Mutating a minibinder against Puccinia small nuclear ribonucleoprotein E

The target is small nuclear ribonucleoprotein E from Puccinia.

Target sequence: MSGRQQRVMVQPINVIFKHLQAGQLVHIWLYDNTEFRLEGKIIGFDEFMNVVLDNASEVWVKSKKGTPHREAVEKGARVSLGRLLLKGENITLIEALK

Starting binder: QHYILNNKPFSERGGKTREEYKEQLEEAVKAGRVDLVNPGNPDGPAGPKYLAEILEVMVEVFKEYNMPEEAIEMMEEARKEAERVAQ

In silico complex, binder last:
């Protein structure tokens, strides 16, 4: 289990707790919409992976030419959302950012 | 506090949506940024058909980049269940 890419884990509570302690900026991918990610800091969570994000923003995903969101993605469009509760069932994956 | 749902499968969206999703996932995995994956639930916001499509892409990429076997197995089992429910 230990090694190169062992941080991609199926033990979600430990990973989430680590991000909370570090104040780590994360991107969260969503099951109900793949056109944007949520960026923010995890400040709370529970055993079902429900997560409270603080200073949250939508970060629109770069897409191929000809989509409605192309210009926003190319400009790094962000929409500030403040603090929000994210249901664990909607979380696809979590990326650690710097 | 929920976002507007956009849970249509790749096959119903048209264009290159699946290819774009896969490329984004490959970039994140290749960079070592993916710390946690949730295999999802057929009753969840994606619905069973879209969940199966997402998980298929995730399994493809995770196998390609030799991600932990435990994660791959969990997603593969979730994909199979999502396909069963979608039938």
């Amino acid at each position: 289990m230990s090694g190169r890419q062992q941080r991609v884990m199926v033990q979600p509570i430990n990973v989430i707790f680590k991000h909370l302690q570090a104040g780590q900026l994360v991107h969260i991918w969503l099951y109900d919409n793949t056109e944007f990610r949520l960026e923010g800091k995890i400040i709370g969570f529970d055993e079902f992976m429900n997560v409270v994000l603080d200073n949250a923003s939508e970060v629109w995903v770069k897409s191929k030419k000809g989509t409605p969101h192309r210009e926003a993605v190319e400009k790094g469009a962000r929409v500030s959302l403040g603090r929000l509760l994210l249901k664990g069932e909607n979380i696809t994956l979590i990326e650690a950012l710097k | 506090q929920h976002y507007i749902l956009n849970n249509k499968p790749f096959s119903e969206r048209g264009g290159k949506t699946r290819e774009e999703y896969k490329e984004q996932l490959e970039e994140a995995v290749k960079a070592g940024r993916v710390d946690l994956v949730n295999p999802g639930n057929p009753d969840g916001p994606a619905g069973p058909k879209y969940l199966a499509e997402i998980l298929e892409v995730m399994v493809e990429v995770f196998k390609e980049y030799n991600m932990p076997e435990e994660a791959i197995e969990m997603m593969e089992e979730a994909r199979k269940e999502a396909e069963r429910v979608a039938q």

Every structure and every effect on binding described here comes from a computer prediction of the interface, and none has been measured.

1. What happens with valine in place of Gln24, in the binder's first helix, and threonine in place of Gly40, in a loop? The variant ranks far lower than its parent, the starting design, and has no reliable predicted placement. Gln24 hydrogen-bonds to target Arg37 and lies against target Val61, while Gly40 just grazes target Tyr31. Valine cannot make that hydrogen bond, and threonine restricts a flexible backbone, so either mutation could be responsible.

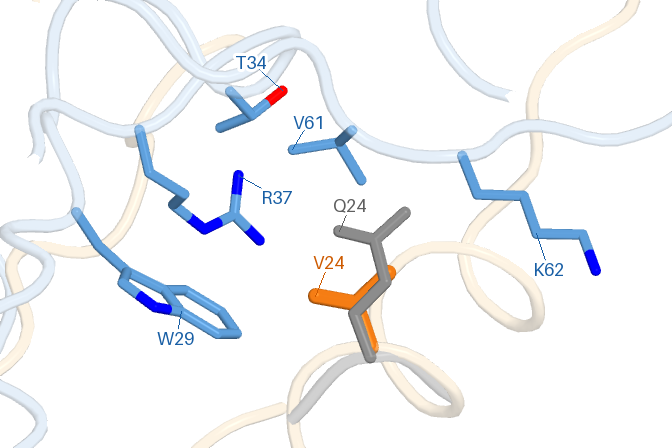
Valine in place of Gln24, overlaid on the parent's pose, with the old side chain gray, the new one orange and target residues, including Arg37 and Val61, blue. Each close-up shows one of several predicted models, with close polar atoms joined by dashes; the discussion ignores those that don't recur across predictions.

2. How does the binder fare with tryptophan in place of Gln1, at its tip, and serine in place of Tyr50, in the second helix? The predicted effect is strongly negative, and the complex becomes uncertain. Gln1 only brushes target Leu85, whereas Tyr50 hydrogen-bonds to target Thr34. Serine's hydroxyl may fall short of that partner, though the trial cannot separate this from the added tryptophan.

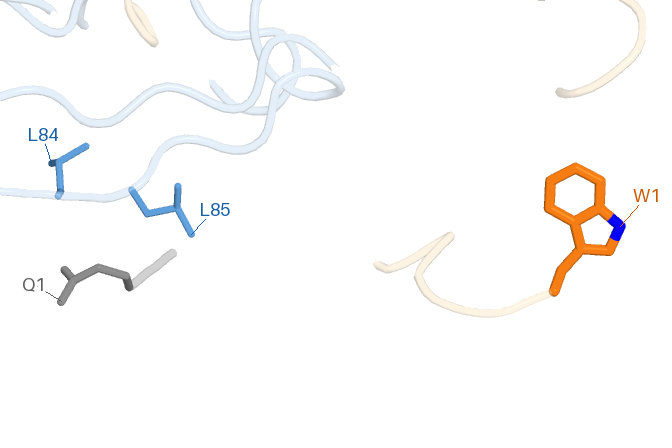
Tryptophan in place of Gln1, overlaid on the parent's pose, with target Leu84 and Leu85.

3. Does isoleucine in place of Glu23, in the first helix, make a difference? The ranking is essentially unchanged, and the parent stays. Neither side chain keeps in contact with the target, so the new hydrophobic surface probably has nothing to bury itself against.

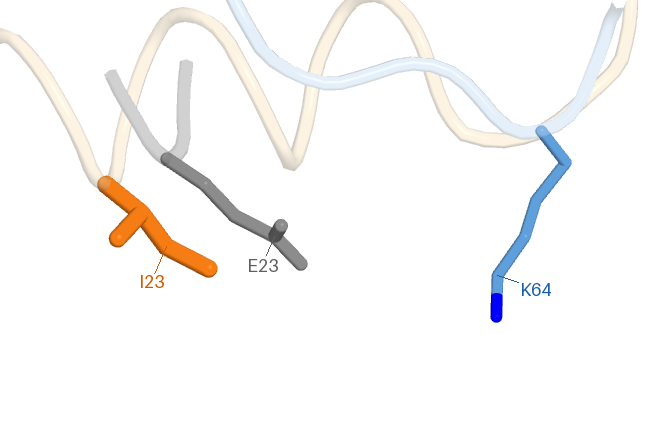
Isoleucine in place of Glu23, with target Lys64.

4. What about lysine in place of Tyr21, in the first helix, with methionine in place of Glu70, in the third? This pair ranks far lower and yields no trustworthy complex. Tyr21 rests against target Trp29 and Thr34, while Glu70 has no lasting target partner. Exchanging an aromatic ring for a flexible, charged chain is the likelier cause, although it is not tested alone.

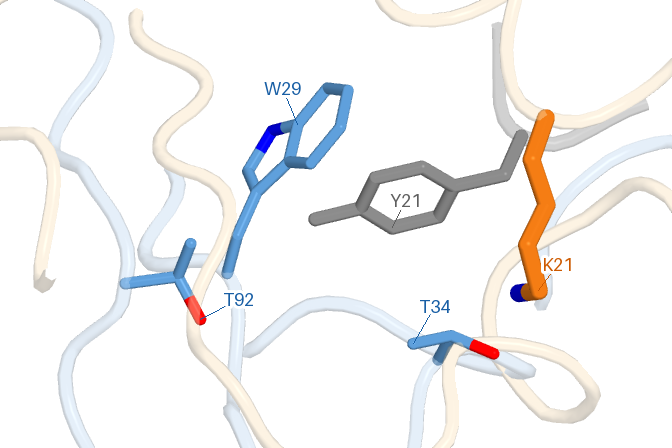
Lysine in place of Tyr21, overlaid on the parent's pose, with target Trp29, Thr34 and Thr92.

5. What does tyrosine in place of Ala28 do in the first helix? Its predicted effect is strongly negative, leaving the binder's position in doubt. Alanine's methyl group sits against target Glu95. A large ring plausibly cannot fit there without pushing the helix away.

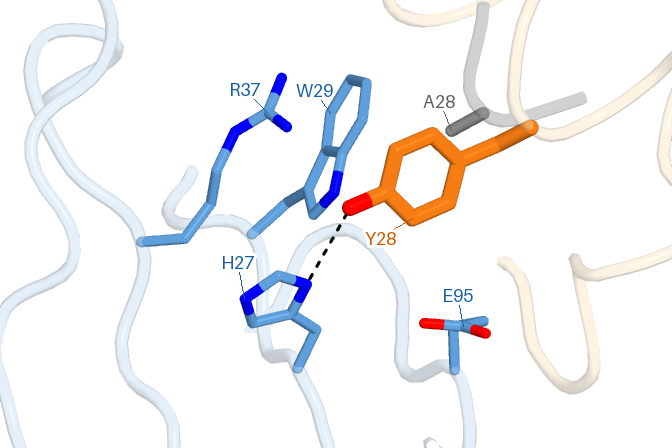
Tyrosine in place of Ala28, with target His27, Trp29, Arg37 and Glu95.

6. Where does a design land with glycine in place of Tyr21 and isoleucine in place of the loop residue Val37? It ranks far lower, with no dependable docking. Glycine removes the ring that meets target Trp29 and Thr34, and it tends to loosen helices. Val37 only skims target Met9, Thr92 and Leu93, and isoleucine is a modest change, so suspicion leans toward the glycine.

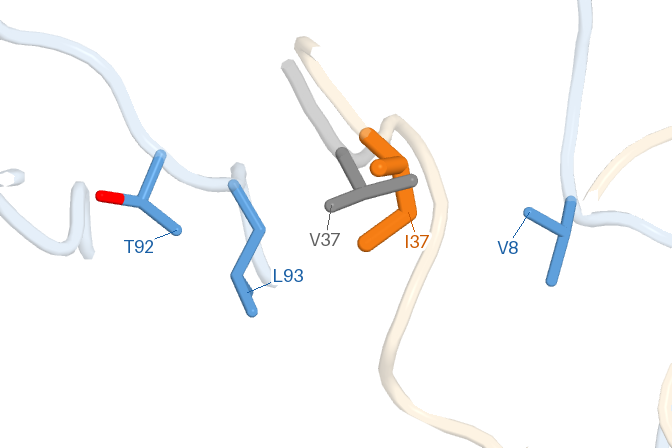
Isoleucine in place of Val37, with target Val8, Thr92 and Leu93.

7. What follows from aspartate in place of Glu19, in the first helix, and threonine in place of Ile54, in the second? The variant ranks lower. Position 19 has no steady target contact either way. Thr54 still touches target Tyr31, but a smaller, more polar side chain may cover the ring less well. Binder Tyr50 also moves its hydrogen bond from target Thr34 to the Tyr31 backbone, and binder Pro45 loses target Asn90. The cost cannot be assigned to one mutation.

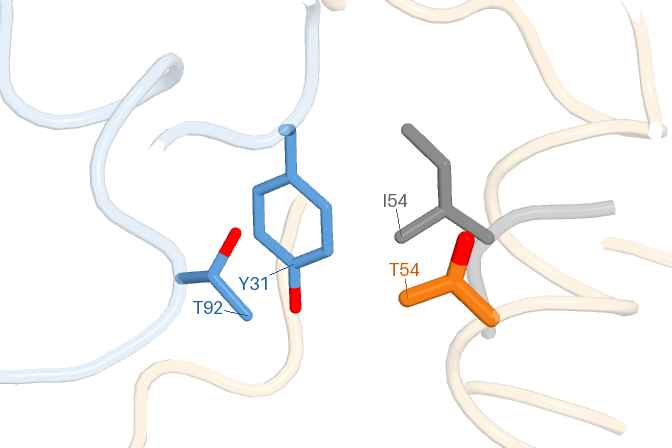
Threonine in place of Ile54, with target Tyr31 and Thr92.

8. How about leucine in place of Asn7, in a loop, and alanine in place of Asp35, in the binder's strand? The predicted effect is strongly negative, and no convincing arrangement emerges. Asn7 scarcely reaches target Asp32. Asp35, however, forms a salt bridge with target Arg7, hydrogen-bonds to target His19 and pairs its backbone with target Ile94. Alanine could keep the backbone pairing but neither polar side-chain interaction, which may explain much of the pair's result.

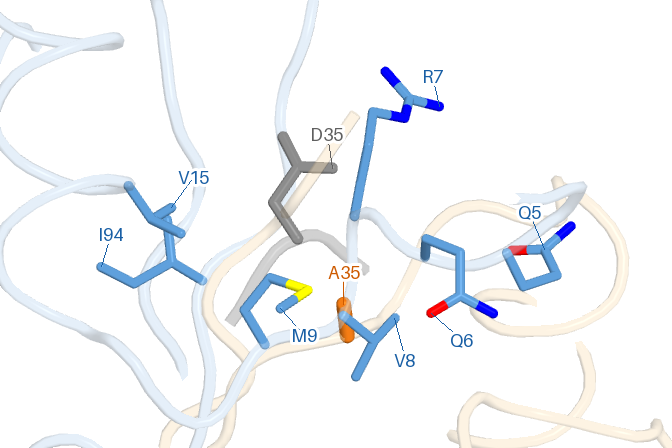
Alanine in place of Asp35, overlaid on the parent's pose, with target residues including Arg7, Val15 and Ile94.

9. What comes of isoleucine in place of Lys16, in the loop before the first helix? The design ranks higher and becomes the parent. Lysine has no stable contact with the target, whereas isoleucine settles against target Thr34. Threonine carries a methyl group, so a branched hydrophobic neighbor plausibly adds useful packing.

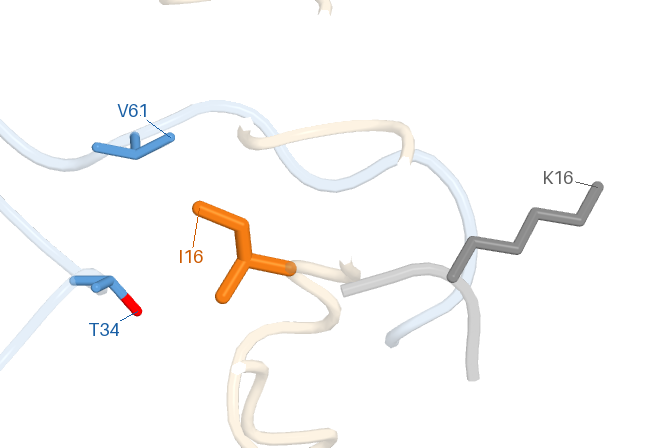
Isoleucine in place of Lys16, with the old binder overlaid on the new pose beside target Thr34 and Val61.

10. How does this parent respond to asparagine in place of Tyr3 and isoleucine in place of Val37, both in loops? It ranks about the same, and neither mutation is kept. Position 3 has no regular target partner in either form. Val37 leans on target Met9, while Ile37 makes a backbone hydrogen bond with that residue and touches target Leu93. This apparent tolerance strengthens the case against the glycine in trial 6.

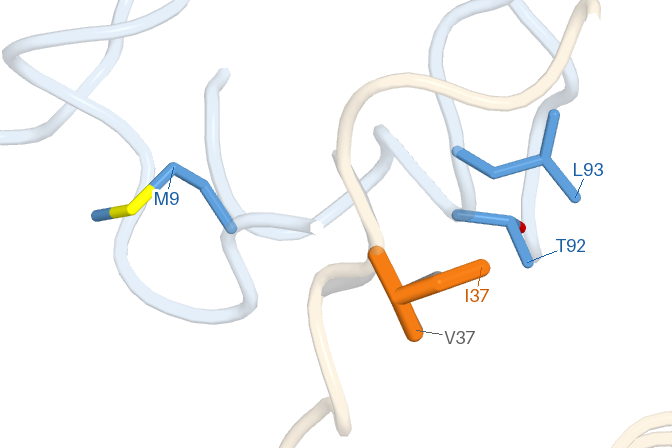
Isoleucine in place of Val37, with target Met9, Thr92 and Leu93.

11. What is the effect of alanine in place of Leu36, in the strand? The predicted effect is about neutral, so the parent stands. Leucine contacts target Pro12, Val15, Ile16, Met49 and Ile94; alanine keeps Met49 and Ile94, including the backbone hydrogen bond to the latter. The binder shifts, gaining contacts with target Leu30, Tyr31 and Lys62, while its Asp35 stops resting on target His19. The preserved backbone pairing and new contacts may offset the lost packing.

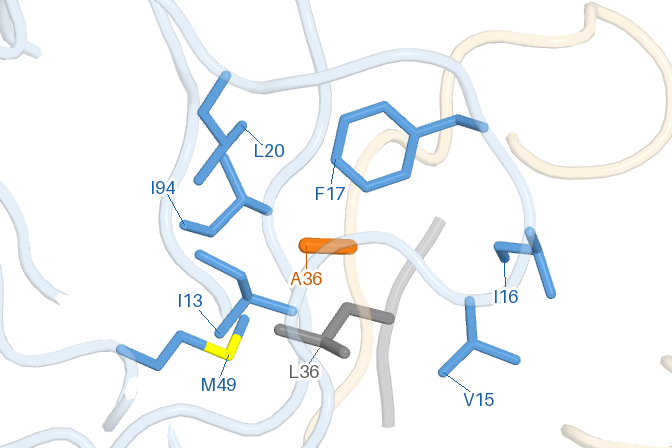
Alanine in place of Leu36, with target residues including Val15, Ile16, Met49 and Ile94.

12. What does tyrosine in place of Pro45 bring to the loop before the second helix? The variant ranks lower. Tyrosine keeps proline's contacts with target Glu89 and Asn90 and adds target Asp32 and Lys87, while the backbone of binder Gly40 gains a hydrogen bond to target Tyr31. These gains do not explain the drop. Perhaps proline's rigidity helps shape the loop.

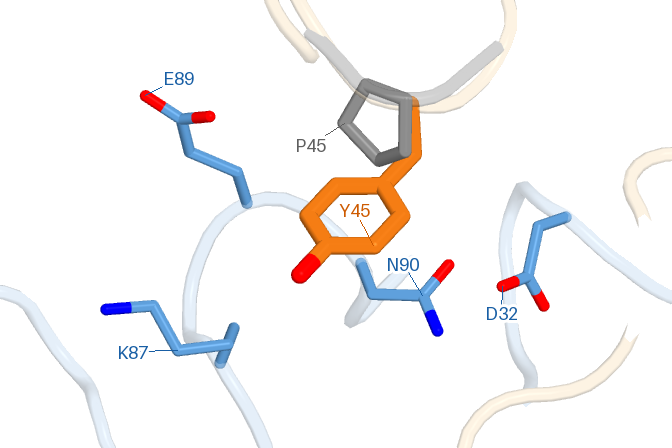
Tyrosine in place of Pro45, with target Asp32, Lys87, Glu89 and Asn90.

13. And if tyrosine in place of Pro45 comes with glutamine in place of binder Ile16? The predicted effect is negative. Glutamine still lies against target Thr34 and adds a hydrogen bond to its backbone, while Tyr45 adds target Lys87 to proline's partners, Glu89 and Asn90. Since the tyrosine alone ranks lower, we learn only that glutamine does not rescue it.

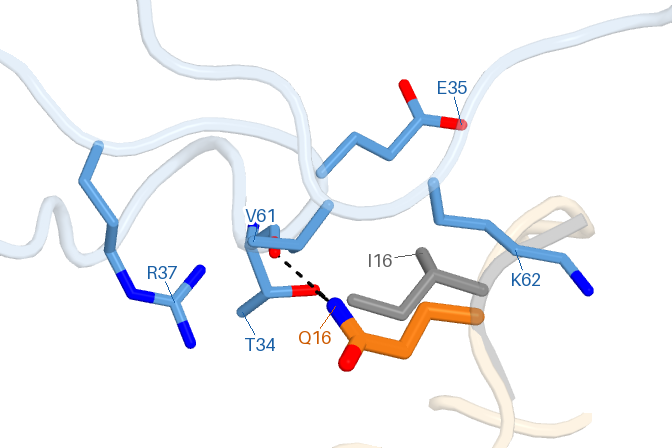
Glutamine in place of binder Ile16, with target residues including Thr34, Glu35 and Val61.

14. How does tryptophan in place of Leu25 play out in the first helix? It ranks far lower. Leucine meets target Trp29; tryptophan also reaches target Thr92 and Leu93, but the binder shifts. Its Ala28 moves from target Glu95 to Trp29, and its Arg33 loses a backbone hydrogen bond with target Ala96. Binder Asp35 bonds to the Ala96 backbone and no longer lies against target His19. The larger ring seems to disturb the surrounding fit.

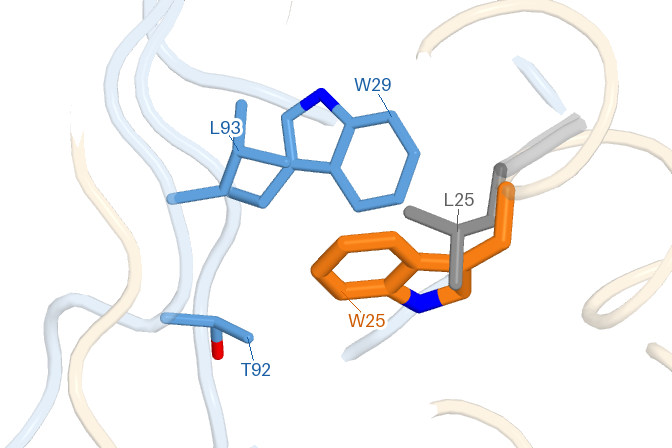
Tryptophan in place of Leu25, with target Trp29, Thr92 and Leu93.

15. What changes with phenylalanine in place of Leu36? The ranking hardly moves, and leucine stays. The ring keeps the same hydrophobic partners and the backbone bond with target Ile94, while binder Glu20 picks up target Lys62. Taken with the alanine result, this suggests that side-chain size matters little here.

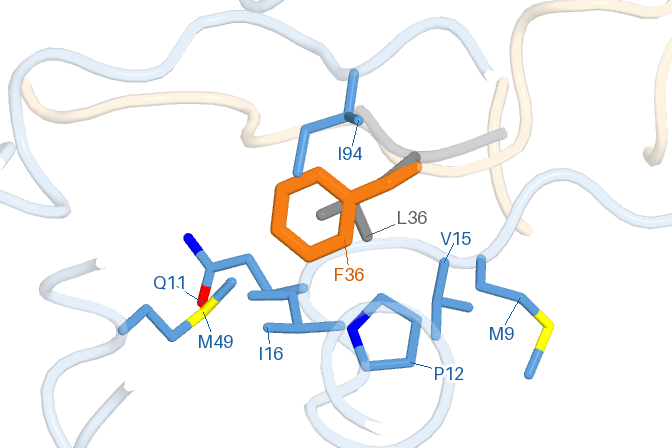
Phenylalanine in place of Leu36, with target residues including Pro12, Val15, Ile16, Met49 and Ile94.

16. What do valine in place of binder Ile16 and glutamate in place of Asp35 do together? The predicted effect is positive, and both pass into the new parent. Valine keeps target Thr34 and adds target Glu35. The binder's glutamate retains the backbone bond with target Ile94 but leaves target His19 for packing against target Val15 and a salt bridge with target Lys18. Meanwhile, binder Leu36 loses target Pro12 and Val15. Glutamate's longer reach may help, as may valine's extra contact, but neither is isolated.

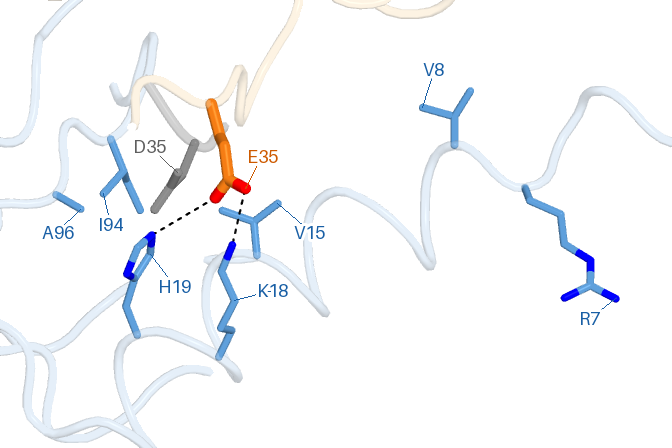
Glutamate in place of Asp35, with target residues including Val15, Lys18, His19 and Ile94.

17. How does the strand take tyrosine in place of Val34? The design ranks far lower. Both side chains sit against target Leu93 and Glu95, and binder Glu70 gains a contact with target Arg7, so the contacts leave the fall unexplained. Compact valine may simply fit this surface with less strain.

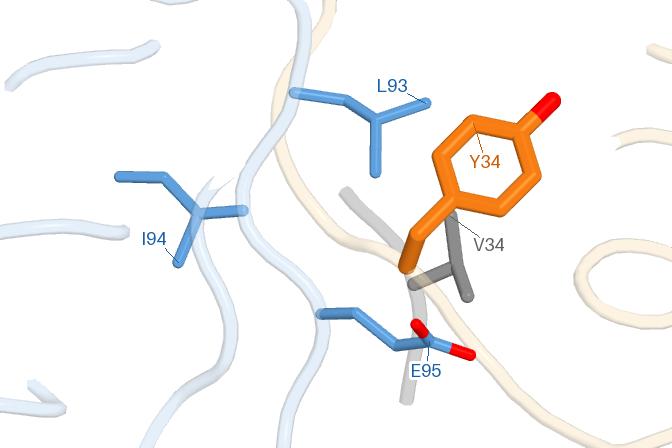
Tyrosine in place of Val34, with target Leu93, Ile94 and Glu95.

18. What results from aspartate in place of both Asn38 and Pro39, in the loop after the strand? The predicted effect is strongly negative, and the binder cannot be placed reliably. In the parent, both backbones hydrogen-bond to target Tyr31. Asn38 also rests on that ring, pairs its backbone with target Thr92 and hydrogen-bonds to the backbone of target Gly88. Aspartate lacks asparagine's side-chain hydrogen-bond donor, but losing proline or adding adjacent negative charges could also contribute.

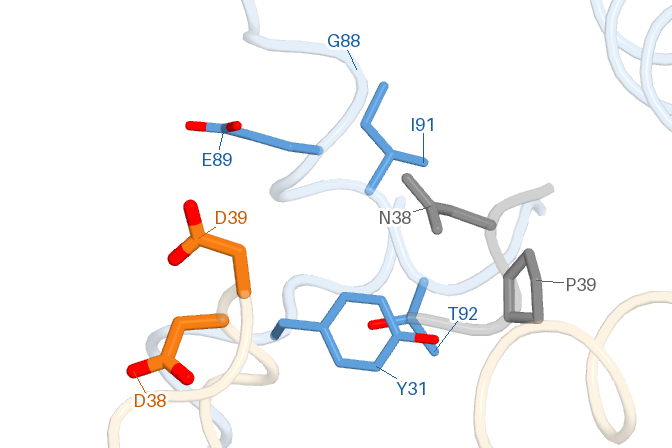
Aspartate in place of Asn38 and Pro39, overlaid on the parent's pose, with target residues including Tyr31, Gly88 and Thr92.

The best design comes from trial 16, with valine in place of the original Lys16 and glutamate in place of Asp35. It ranks far higher than the start, and its interface is predicted with confidence.

Final binder: QHYILNNKPFSERGGVTREEYKEQLEEAVKAGRVELVNPGNPDGPAGPKYLAEILEVMVEVFKEYNMPEEAIEMMEEARKEAERVAQ

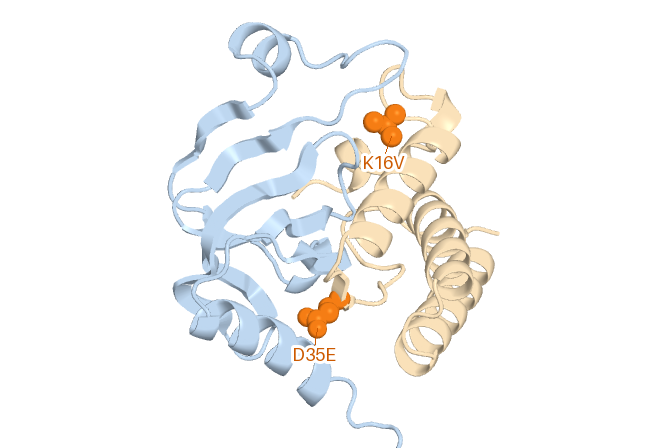
The final complex, with the target pale blue, the binder pale orange and the changed binder side chains, Val16 and Glu35, as orange spheres.

So what does this target want from a binder? The predictions favor a short strand and flanking loops whose backbone pairs with target Thr92, Ile94 and Ala96. Along that stretch of the binder, they favor compact valine at 34, an acidic side chain at 35, and keeping Asn38 and Pro39 beside target Tyr31. Around target Trp29 and Thr34, they favor a branched hydrophobic residue at binder position 16, an aromatic ring at 21, leucine at 25 and a small residue at 28. Binder Gln24 and Tyr50 supply hydrogen bonds and Ile54 covers target Tyr31, though the evidence for these, as for positions 21, 35, 38 and 39, comes from paired mutations.

Binder position 36 accepts both small and large hydrophobic side chains. The predictions argue against bulky aromatics at 25, 28, 34 and 45, even where they add contacts, and against stripping away the rings and polar groups that already meet the target.